A methionine on a loop of the target, a bacterial EfeO-type cupredoxin-like domain-containing protein, was the landmark of this binding site. It lay between an aspartate and a pair of glycines, and the starting antibody Fv gathered aromatic rings around it.

Target sequence: MAGNVIDIAADMGGFDRKTVRVRAGEPVTVRLTSLDNSHHTDGGGRHQWAVEELGVNIVAPPLGSSYRTFTPDKPGTYTFYCDICCGGRANPAMSGKLIVAG

Starting Fv: VH: QVQLQQSGPRLVRPSQTLSLTCAISGDSVSAIGVFWSWIRQSPSRGLEWLGRTFYYDSFYNDYAVSVKSRITVNPDTSRNQFTLQLNSVTPEDTALYYCARHGEDEDEDNVNAFAYWGQGTLVTVSS VL: QSALTQPASVSGSPGQSITISCTGTSSDFGFVTSVNWYQQHPDKAPKVLLYENDKRASGVSSRFSGSKSGNTASLTISGLQAEDQADYHCSSRAGGGGYVFGGGTKLTVL

Backbone model:
Amino acid sequence: MAGNVIDIAADMGGFDRKTVRVRAGEPVTVRLTSLDNSHHTDGGGRHQWAVEELGVNIVAPPLGSSYRTFTPDKPGTYTFYCDICCGGRANPAMSGKLIVAG
Amino acid sequence: QVQLQQSGPRLVRPSQTLSLTCAISGDSVSAIGVFWSWIRQSPSRGLEWLGRTFYYDSFYNDYAVSVKSRITVNPDTSRNQFTLQLNSVTPEDTALYYCARHGEDEDEDNVNAFAYWGQGTLVTVSS
Amino acid sequence: QSALTQPASVSGSPGQSITISCTGTSSDFGFVTSVNWYQQHPDKAPKVLLYENDKRASGVSSRFSGSKSGNTASLTISGLQAEDQADYHCSSRAGGGGYVFGGGTKLTVL
């Protein structure tokens, strides 16, 4: 994995943190861990970390992790979300803020 | 401001069902992004999360593996409360029981740690 | 499921700094991302001190700080005061929507 690794977890109740902070122009790896097993809920225990504006889409398997390394180039505040289950973006627990500092 | 008020019997006989109620003020049991839990505390096991209920298009439950076969957490929107039922209790279920809330809060980034707790109910399981 | 490991007790004198450890296991999937800390005085419900490893809850003194390295999280209390005498619990998320707590640490201020 390249750059700093930022860990975030999700279950049917949402993400375990609301804000992720990174720096523009520096590679970062986001590692998403699903805390749900495959017998749980719609979505089959998978969870997502996605930032539409950056084309980032991470899907973690049940009781597992997945990651992506990316380099955000524009400072700003972006929304990350999981739409796989649990109300999706309409559920505020399934979204948060990616803050890209200049 | 959110407040949680517990009620229920403090003495339960072995093999019976332990039932507790947590009444909510300042929030709704059906608030989206909010999670309502039961947590117990004993000298031998410390703090132990038991289960939760929450709503986003219907009510859902999650239960600790250790009690999953015996536990039910029921929301009640008309009374704005949620209950704990723990079946087939033994003396090992003697503990101080708390209800607690985590999730969306208008002025806080803290969505994961339990910021609001009931007053606690000491339940003794004994003949 | 497993509990997080904490020392049973620690002690310190007023004005000193003390550190309480919290060690996760491989079955604590949520420990990797976020550890929370609670203070509990006798006959009181736990109170959030720190969330997300090192973020202070509203109204919590800057004397309380946190860190995490590898499988061990730490709570540090600087400038120890008599009212810091309490039990301290760490916690993290667990699989299936749950939470796991450490066994608790009793802090004595001498």

All structures and binding effects described here were predicted by computation, not measured. Binder residues carry H: for the heavy chain or L: for the light chain, and target residues have no prefix. Numbering is sequential along each chain. Each round mutated the current lead, initially the starting Fv, and was judged against it.

## Round 1: H:D109 and L:R93

H:D109→T/L:R93→H was predicted to impair binding severely and was dropped. In CDR-L3, L:R93 had formed a salt bridge with D11, hydrogen-bonded to the G14 backbone and rested against L35, whereas H:D109 in CDR-H3 had only grazed K18. The variant could not be placed reliably. A shorter, mostly neutral histidine seemed the likelier culprit, although the mutations were not separated.

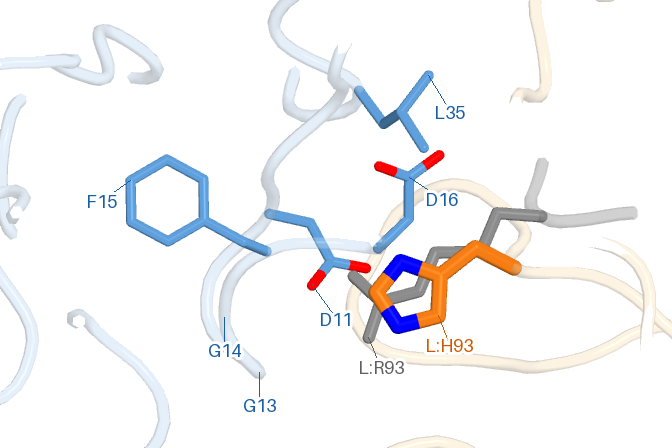
L:R93→H near D11, G14 and L35, with the old side chain gray, the new one orange and target residues blue. In every panel, a dashed line is a polar contact in that particular model; only those that persist from model to model count as bonds in the text.

## Round 2: H:Y56

Given H:Y56→E, the binder was expected to bind far worse, and the lead stood. This CDR-H2 tyrosine had lain against M12, C86 and G87 while hydrogen-bonding to D42. No dependable pose emerged with glutamate, which presumably gave up the ring's packing and brought a negative charge toward D42.

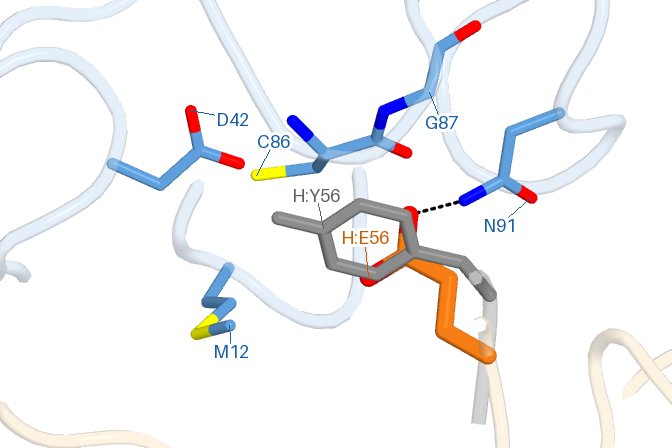
H:Y56→E with M12, D42, C86 and G87.

## Round 3: L:F29 and L:R93

After L:F29→G/L:R93→L, the binder was predicted to hold on about as tightly as the current lead, which stayed. Glycine in CDR-L1 lost the phenylalanine's contacts with L35 and L63. Leucine lost the arginine's bonds to D11 and G14 but packed against D16 and L35. The contacts did not explain why so much could be removed at no apparent cost.

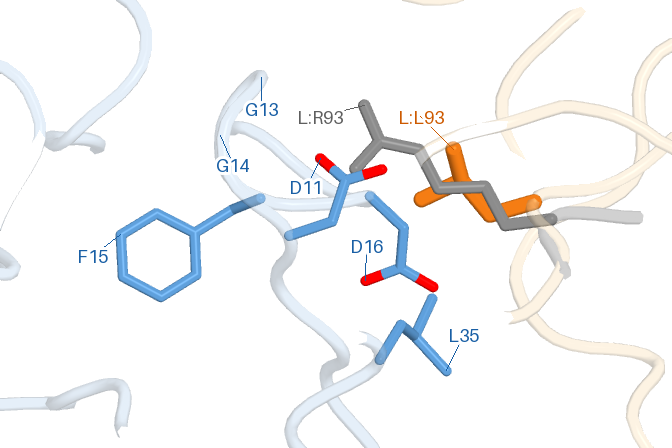
L:R93→L with D11, G14, D16 and L35.

## Round 4: L:A94 and L:G96

Introduced into CDR-L3, L:A94→G/L:G96→D gave a badly compromised predicted affinity and was discarded. L:A94 had only brushed L35, but L:G96 had bonded to it backbone to backbone. The variant found no convincing binding mode. Either mutation might have altered the loop's shape, and the aspartate might also have been repelled by nearby D36.

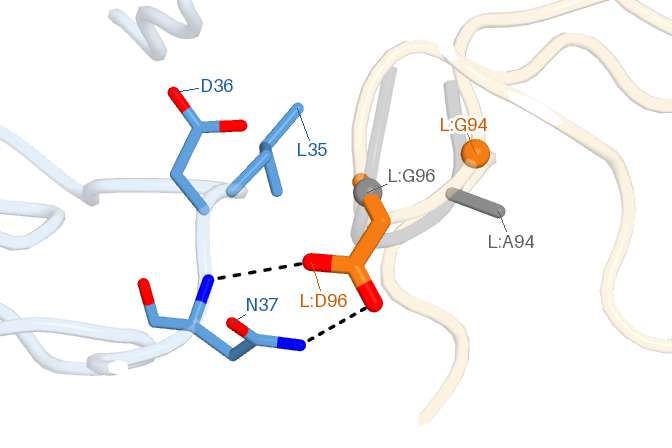
L:A94→G/L:G96→D beside L35, D36 and N37.

## Round 5: H:F35 and L:G97

H:F35→W/L:G97→T greatly weakened the modelled binding, leaving the lead unchanged. H:F35 in CDR-H1 had sat against G13, and L:G97 in CDR-L3 had lightly touched D11 and D36. With no trustworthy pose for the variant, the cause remained uncertain, but both mutations added bulk where there may have been little room.

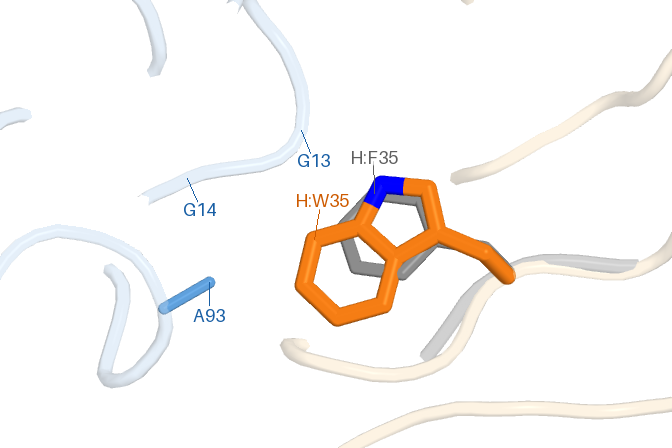
H:F35→W near G13, G14 and A93, with the variant laid onto the earlier design's pose.

## Round 6: L:N53

With L:N53→D, the binder was expected to bind far better, and it became the current lead. The CDR-L2 asparagine had scarcely reached R17, whereas aspartate formed a salt bridge with it. Adding a complementary charge with almost no change in size apparently outweighed the like-charge approaches that also appeared, H:D57 to D42 and framework L:K68 to R17.

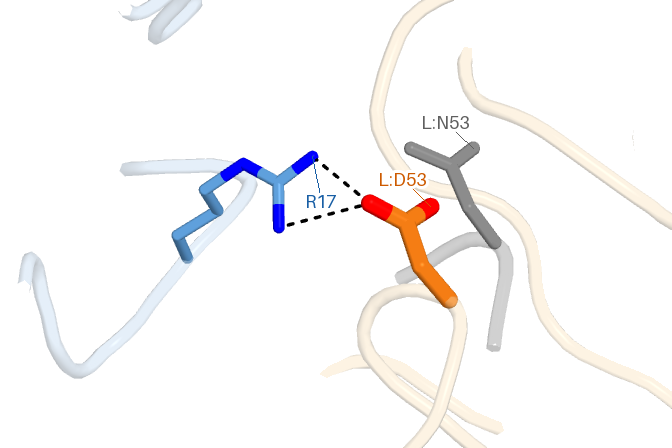
L:N53→D beside R17.

## Round 7: H:Y60

After H:Y60→R, the modelled grip was about as tight as the current lead's, and the mutation was not kept. The CDR-H2 tyrosine had packed against M12, while arginine merely skimmed D42. New contacts elsewhere, including H:I32 with P92 and H:Y56 with N91, may have offset the missing ring.

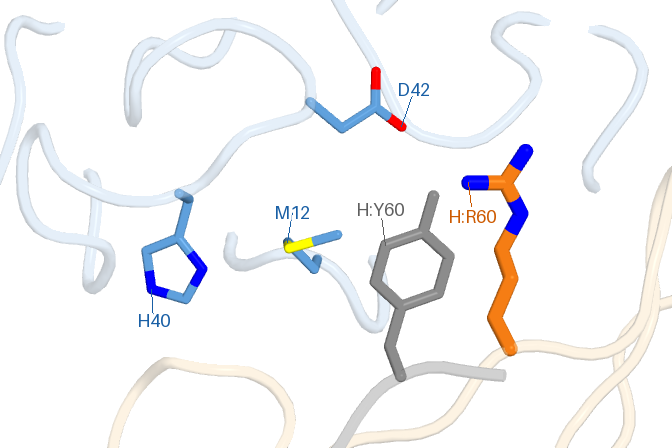
H:Y60→R with M12, H40 and D42.

## Round 8: H:Y56 and L:F29

Introduced together, H:Y56→L/L:F29→Q improved the predicted affinity and were carried forward. Leucine kept contact with C86 and reached N91, but gave up M12, G87 and the hydrogen bonds to D42 and the C86 backbone. Glutamine exchanged packing against T33, L35 and L63 for a hydrogen bond to S65. Elsewhere, H:I32 met P92, L:V32 met D7 and T33, and H:D57 no longer lay close to D42. Neither mutation could be credited alone.

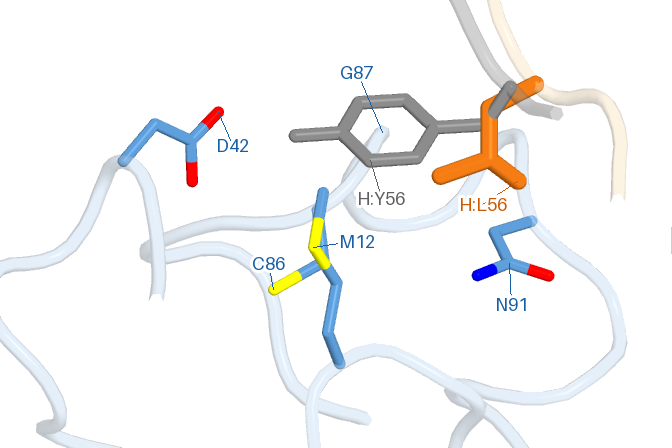
H:Y56→L with M12, D42, C86 and N91.

## Round 9: L:S34

L:S34→R was computed to impair binding severely and was rejected. The CDR-L1 serine had nestled against D16 and R17, hydrogen-bonding with D16. Arginine reached D7 but lost the bond to the D16 backbone and put a positive charge beside R17. Heavy-chain contacts with N91, P92 and A93 also disappeared, suggesting that its bulk and charge disturbed the wider fit.

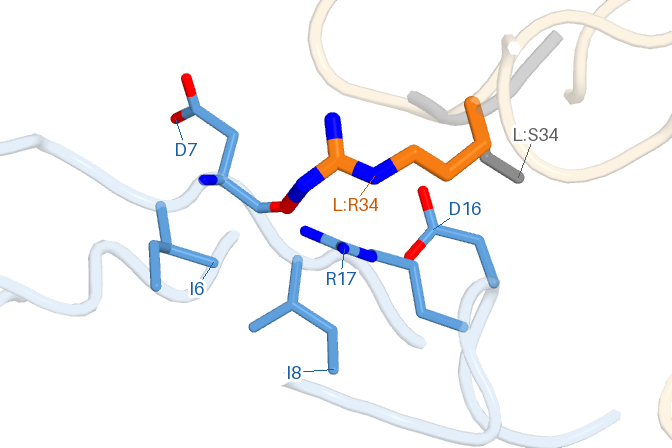
L:S34→R with D7, D16 and R17.

## Round 10: H:L56 and L:G95

Given H:L56→Y/L:G95→L, the binder was predicted to bind better, and it took over as the current lead. The restored tyrosine recovered M12, G87 and its hydrogen bonds to D42 and the C86 backbone. In CDR-L3, where glycine had hardly touched L35, leucine made a hydrophobic contact with L63. The L:G98 backbone also bonded to D11, while H:D62 lost a bond to H40. Either mutation, or both, could have supplied the gain.

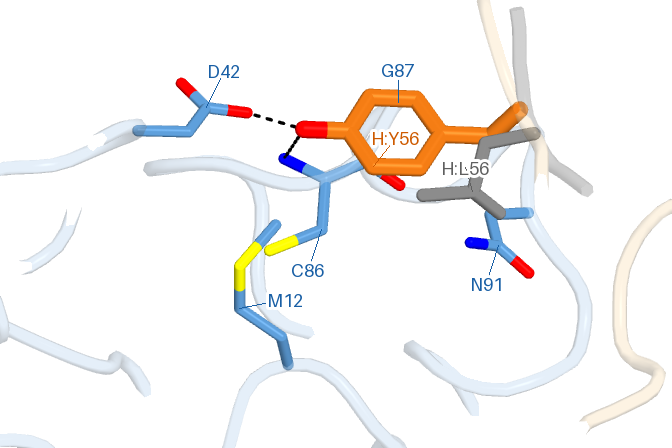
H:L56→Y with M12, D42, C86 and G87.

## Round 11: H:R52

After H:R52→W, the binder was computed to hold on about as tightly as the current lead, so arginine stayed. This CDR-H2 position traded a salt bridge with D11 for packing against G13. A flat ring over the glycine may have repaid the lost charge pair.

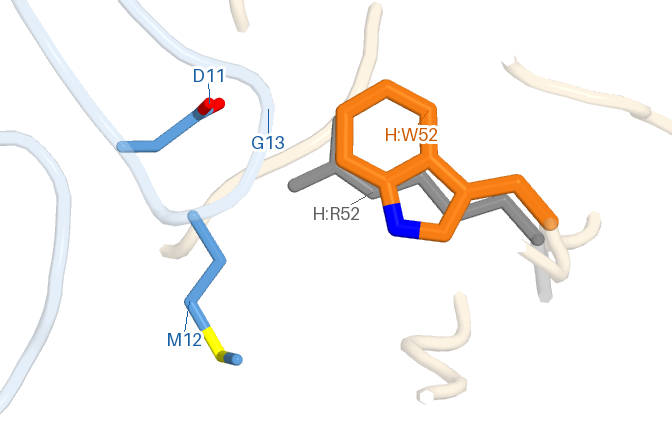
H:R52→W with D11, M12 and G13.

## Round 12: H:G33 and L:R93

Introduced into the binder, H:G33→L/L:R93→K sharply lowered the predicted affinity and was set aside. Lysine kept the D11 salt bridge and L35 contact but lost D16 and the bonds to the G14 and F15 backbones, which suited arginine's branched tip. In CDR-H1, glycine had grazed N91 and P92. Leucine met M12 instead, while its neighbours lost N91 and A93. Both mutations were plausible causes.

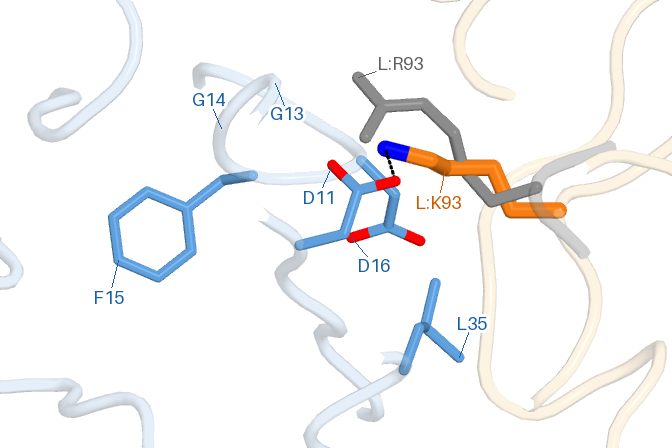
L:R93→K with D11, G14, F15, D16 and L35.

## Round 13: L:V32

L:V32→L made no appreciable difference to predicted binding and was not adopted. In the current lead, this CDR-L1 valine made only glancing contacts, including D7, A9 and T33, and leucine found no consistent partner. Despite small rearrangements nearby, the position appeared to contribute little.

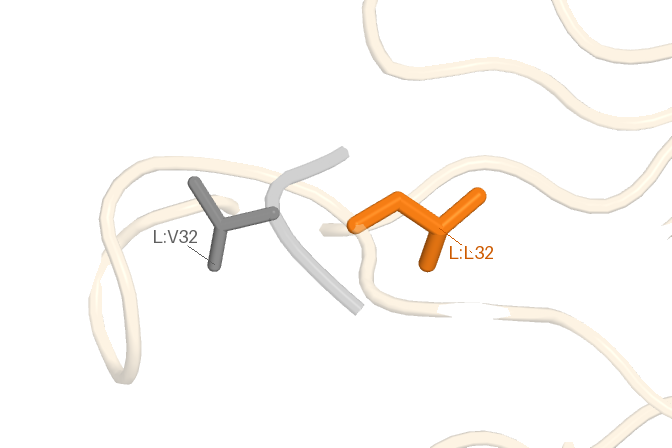
L:V32→L, with the old binder laid onto the new pose and no target residue close enough to draw.

## Round 14: H:G33

With H:G33→M, the binder was expected to bind worse, and glycine remained. Methionine packed against G13 and A93, where glycine had only skirted N91 and P92. However, H:I32 lost N91, H:F35 lost A93 and H:Y56 lost its hydrogen bond to D42. The new side chain seemed to make contacts at its neighbours' expense.

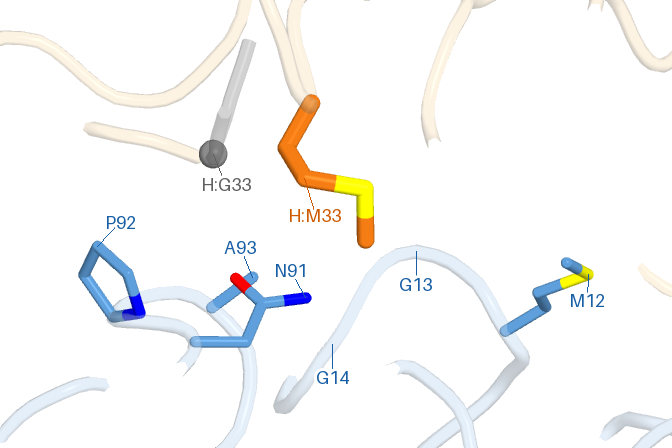
H:G33→M with G13, N91, P92 and A93.

## Round 15: H:Y56

After H:Y56→R, the binder was predicted to hold on far more loosely than the current lead, which was retained. Arginine formed a salt bridge with D42 and still touched C86, but lost M12, G87 and the bond to the C86 backbone. Since glutamate had also fared badly, this patch appeared to favor uncharged packing over a charge of either sign.

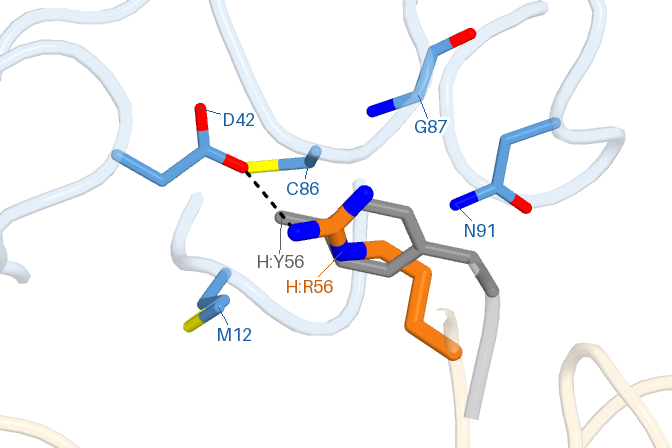
H:Y56→R with M12, D42, C86 and G87.

## Round 16: H:E104

Introduced into CDR-H3, H:E104→F improved the computed affinity, and the variant became the current lead. Glutamate had paired with K18 and touched P92. Phenylalanine kept only the P92 contact. Aromatic rings pack well against proline, while exposed salt bridges often yield little after the cost of shedding water, which may explain why the exchange paid.

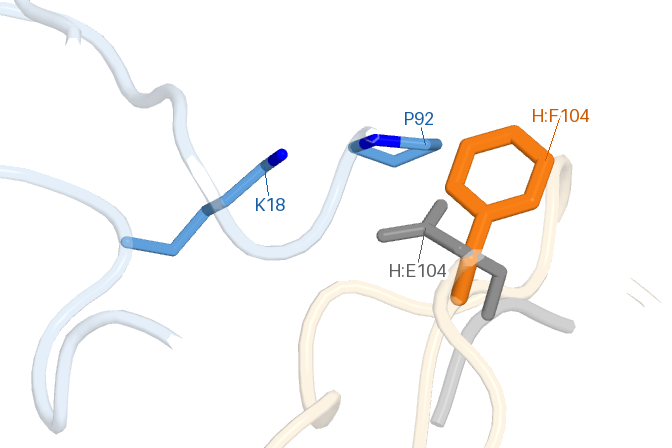
H:E104→F with K18 and P92.

## Round 17: H:Y56 and L:S34

H:Y56→F/L:S34→P was predicted to damage binding greatly and was dropped. Lacking the hydroxyl, phenylalanine lost the D42 bond, and it lay against G87 and N91, away from M12 and C86. Proline, which has no backbone NH, still touched D16 but lost serine's hydrogen bonds and its R17 contact. The whole pose shifted, and H:F104 left P92. The share of each mutation was unresolved.

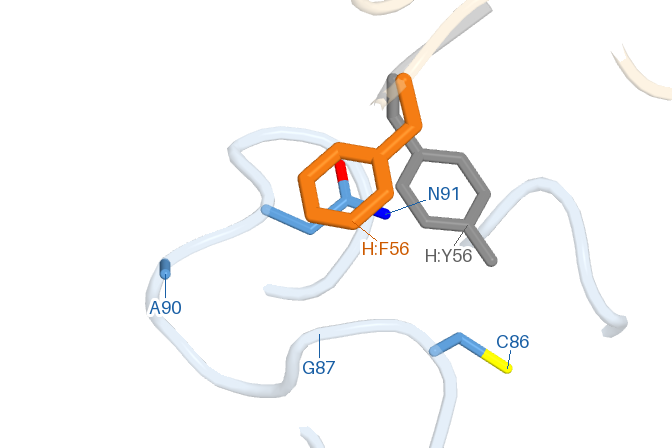
H:Y56→F near C86, G87 and N91, with the old binder laid onto the new pose.

## Round 18: L:R93

Given L:R93→E, the binder was expected to bind far worse, and the lead stood. Arginine had paired with D11, bonded to the backbones of G13, G14 and F15, and packed against D16 and L35. The variant had no reliable pose. Glutamate could not donate those bonds and was presumably repelled by D11 and D16, a penalty that the neutral leucine of round 3 would have escaped.

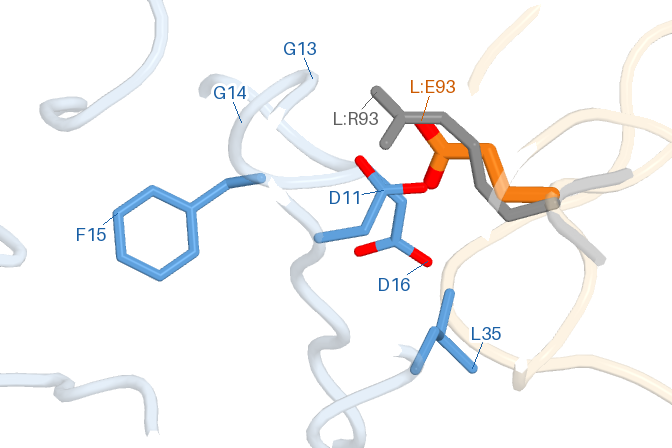
L:R93→E near D11, G13, G14, F15 and D16, with the variant laid onto the earlier design's pose.

## What the target favored

The best design came from round 16 and was predicted to bind far better than the start, from which it differed by H:E104→F/L:F29→Q/L:N53→D/L:G95→L.

Its sequence: VH: QVQLQQSGPRLVRPSQTLSLTCAISGDSVSAIGVFWSWIRQSPSRGLEWLGRTFYYDSFYNDYAVSVKSRITVNPDTSRNQFTLQLNSVTPEDTALYYCARHGFDEDEDNVNAFAYWGQGTLVTVSS VL: QSALTQPASVSGSPGQSITISCTGTSSDQGFVTSVNWYQQHPDKAPKVLLYEDDKRASGVSSRFSGSKSGNTASLTISGLQAEDQADYHCSSRALGGGYVFGGGTKLTVL

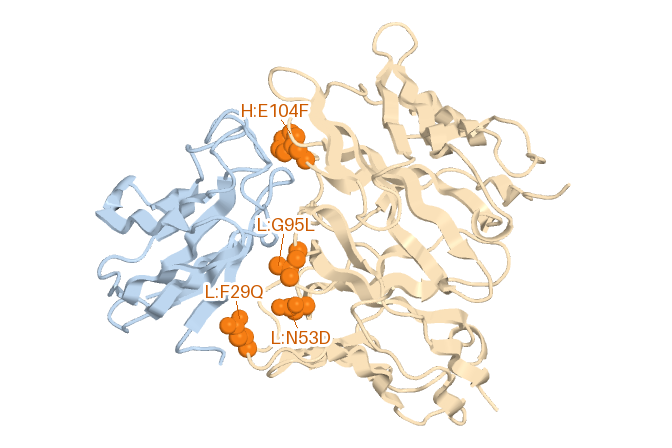
The whole final complex, with the target pale blue, the binder pale orange and side chains that differ from the start as orange spheres.

On the light chain, the predictions favored polar partners for the loop from D11 to K18: aspartate at L:53 facing R17, a small serine at L:34 bonding with D16, and arginine at L:93 engaging D11 and the adjoining backbone, although leucine was tolerated there in one pairing. Glycines at L:96 to L:98 supplied backbone bonds to L35 and D11. Leucine at L:95 and glutamine at L:29 were favored only as members of pairs.

On the heavy chain, the predictions favored uncharged packing: phenylalanine at H:104 against P92, and tyrosine at H:56 among M12, D42, C86 and G87, with leucine a possible alternative. H:52, H:60 and L:32 each tolerated the replacement tried. The predictions argued against a charge at H:56, an acid at L:93, arginine at L:34 and bulk at H:33, and, on the weaker evidence of paired mutations, against enlarging H:F35, L:G96 or L:G97.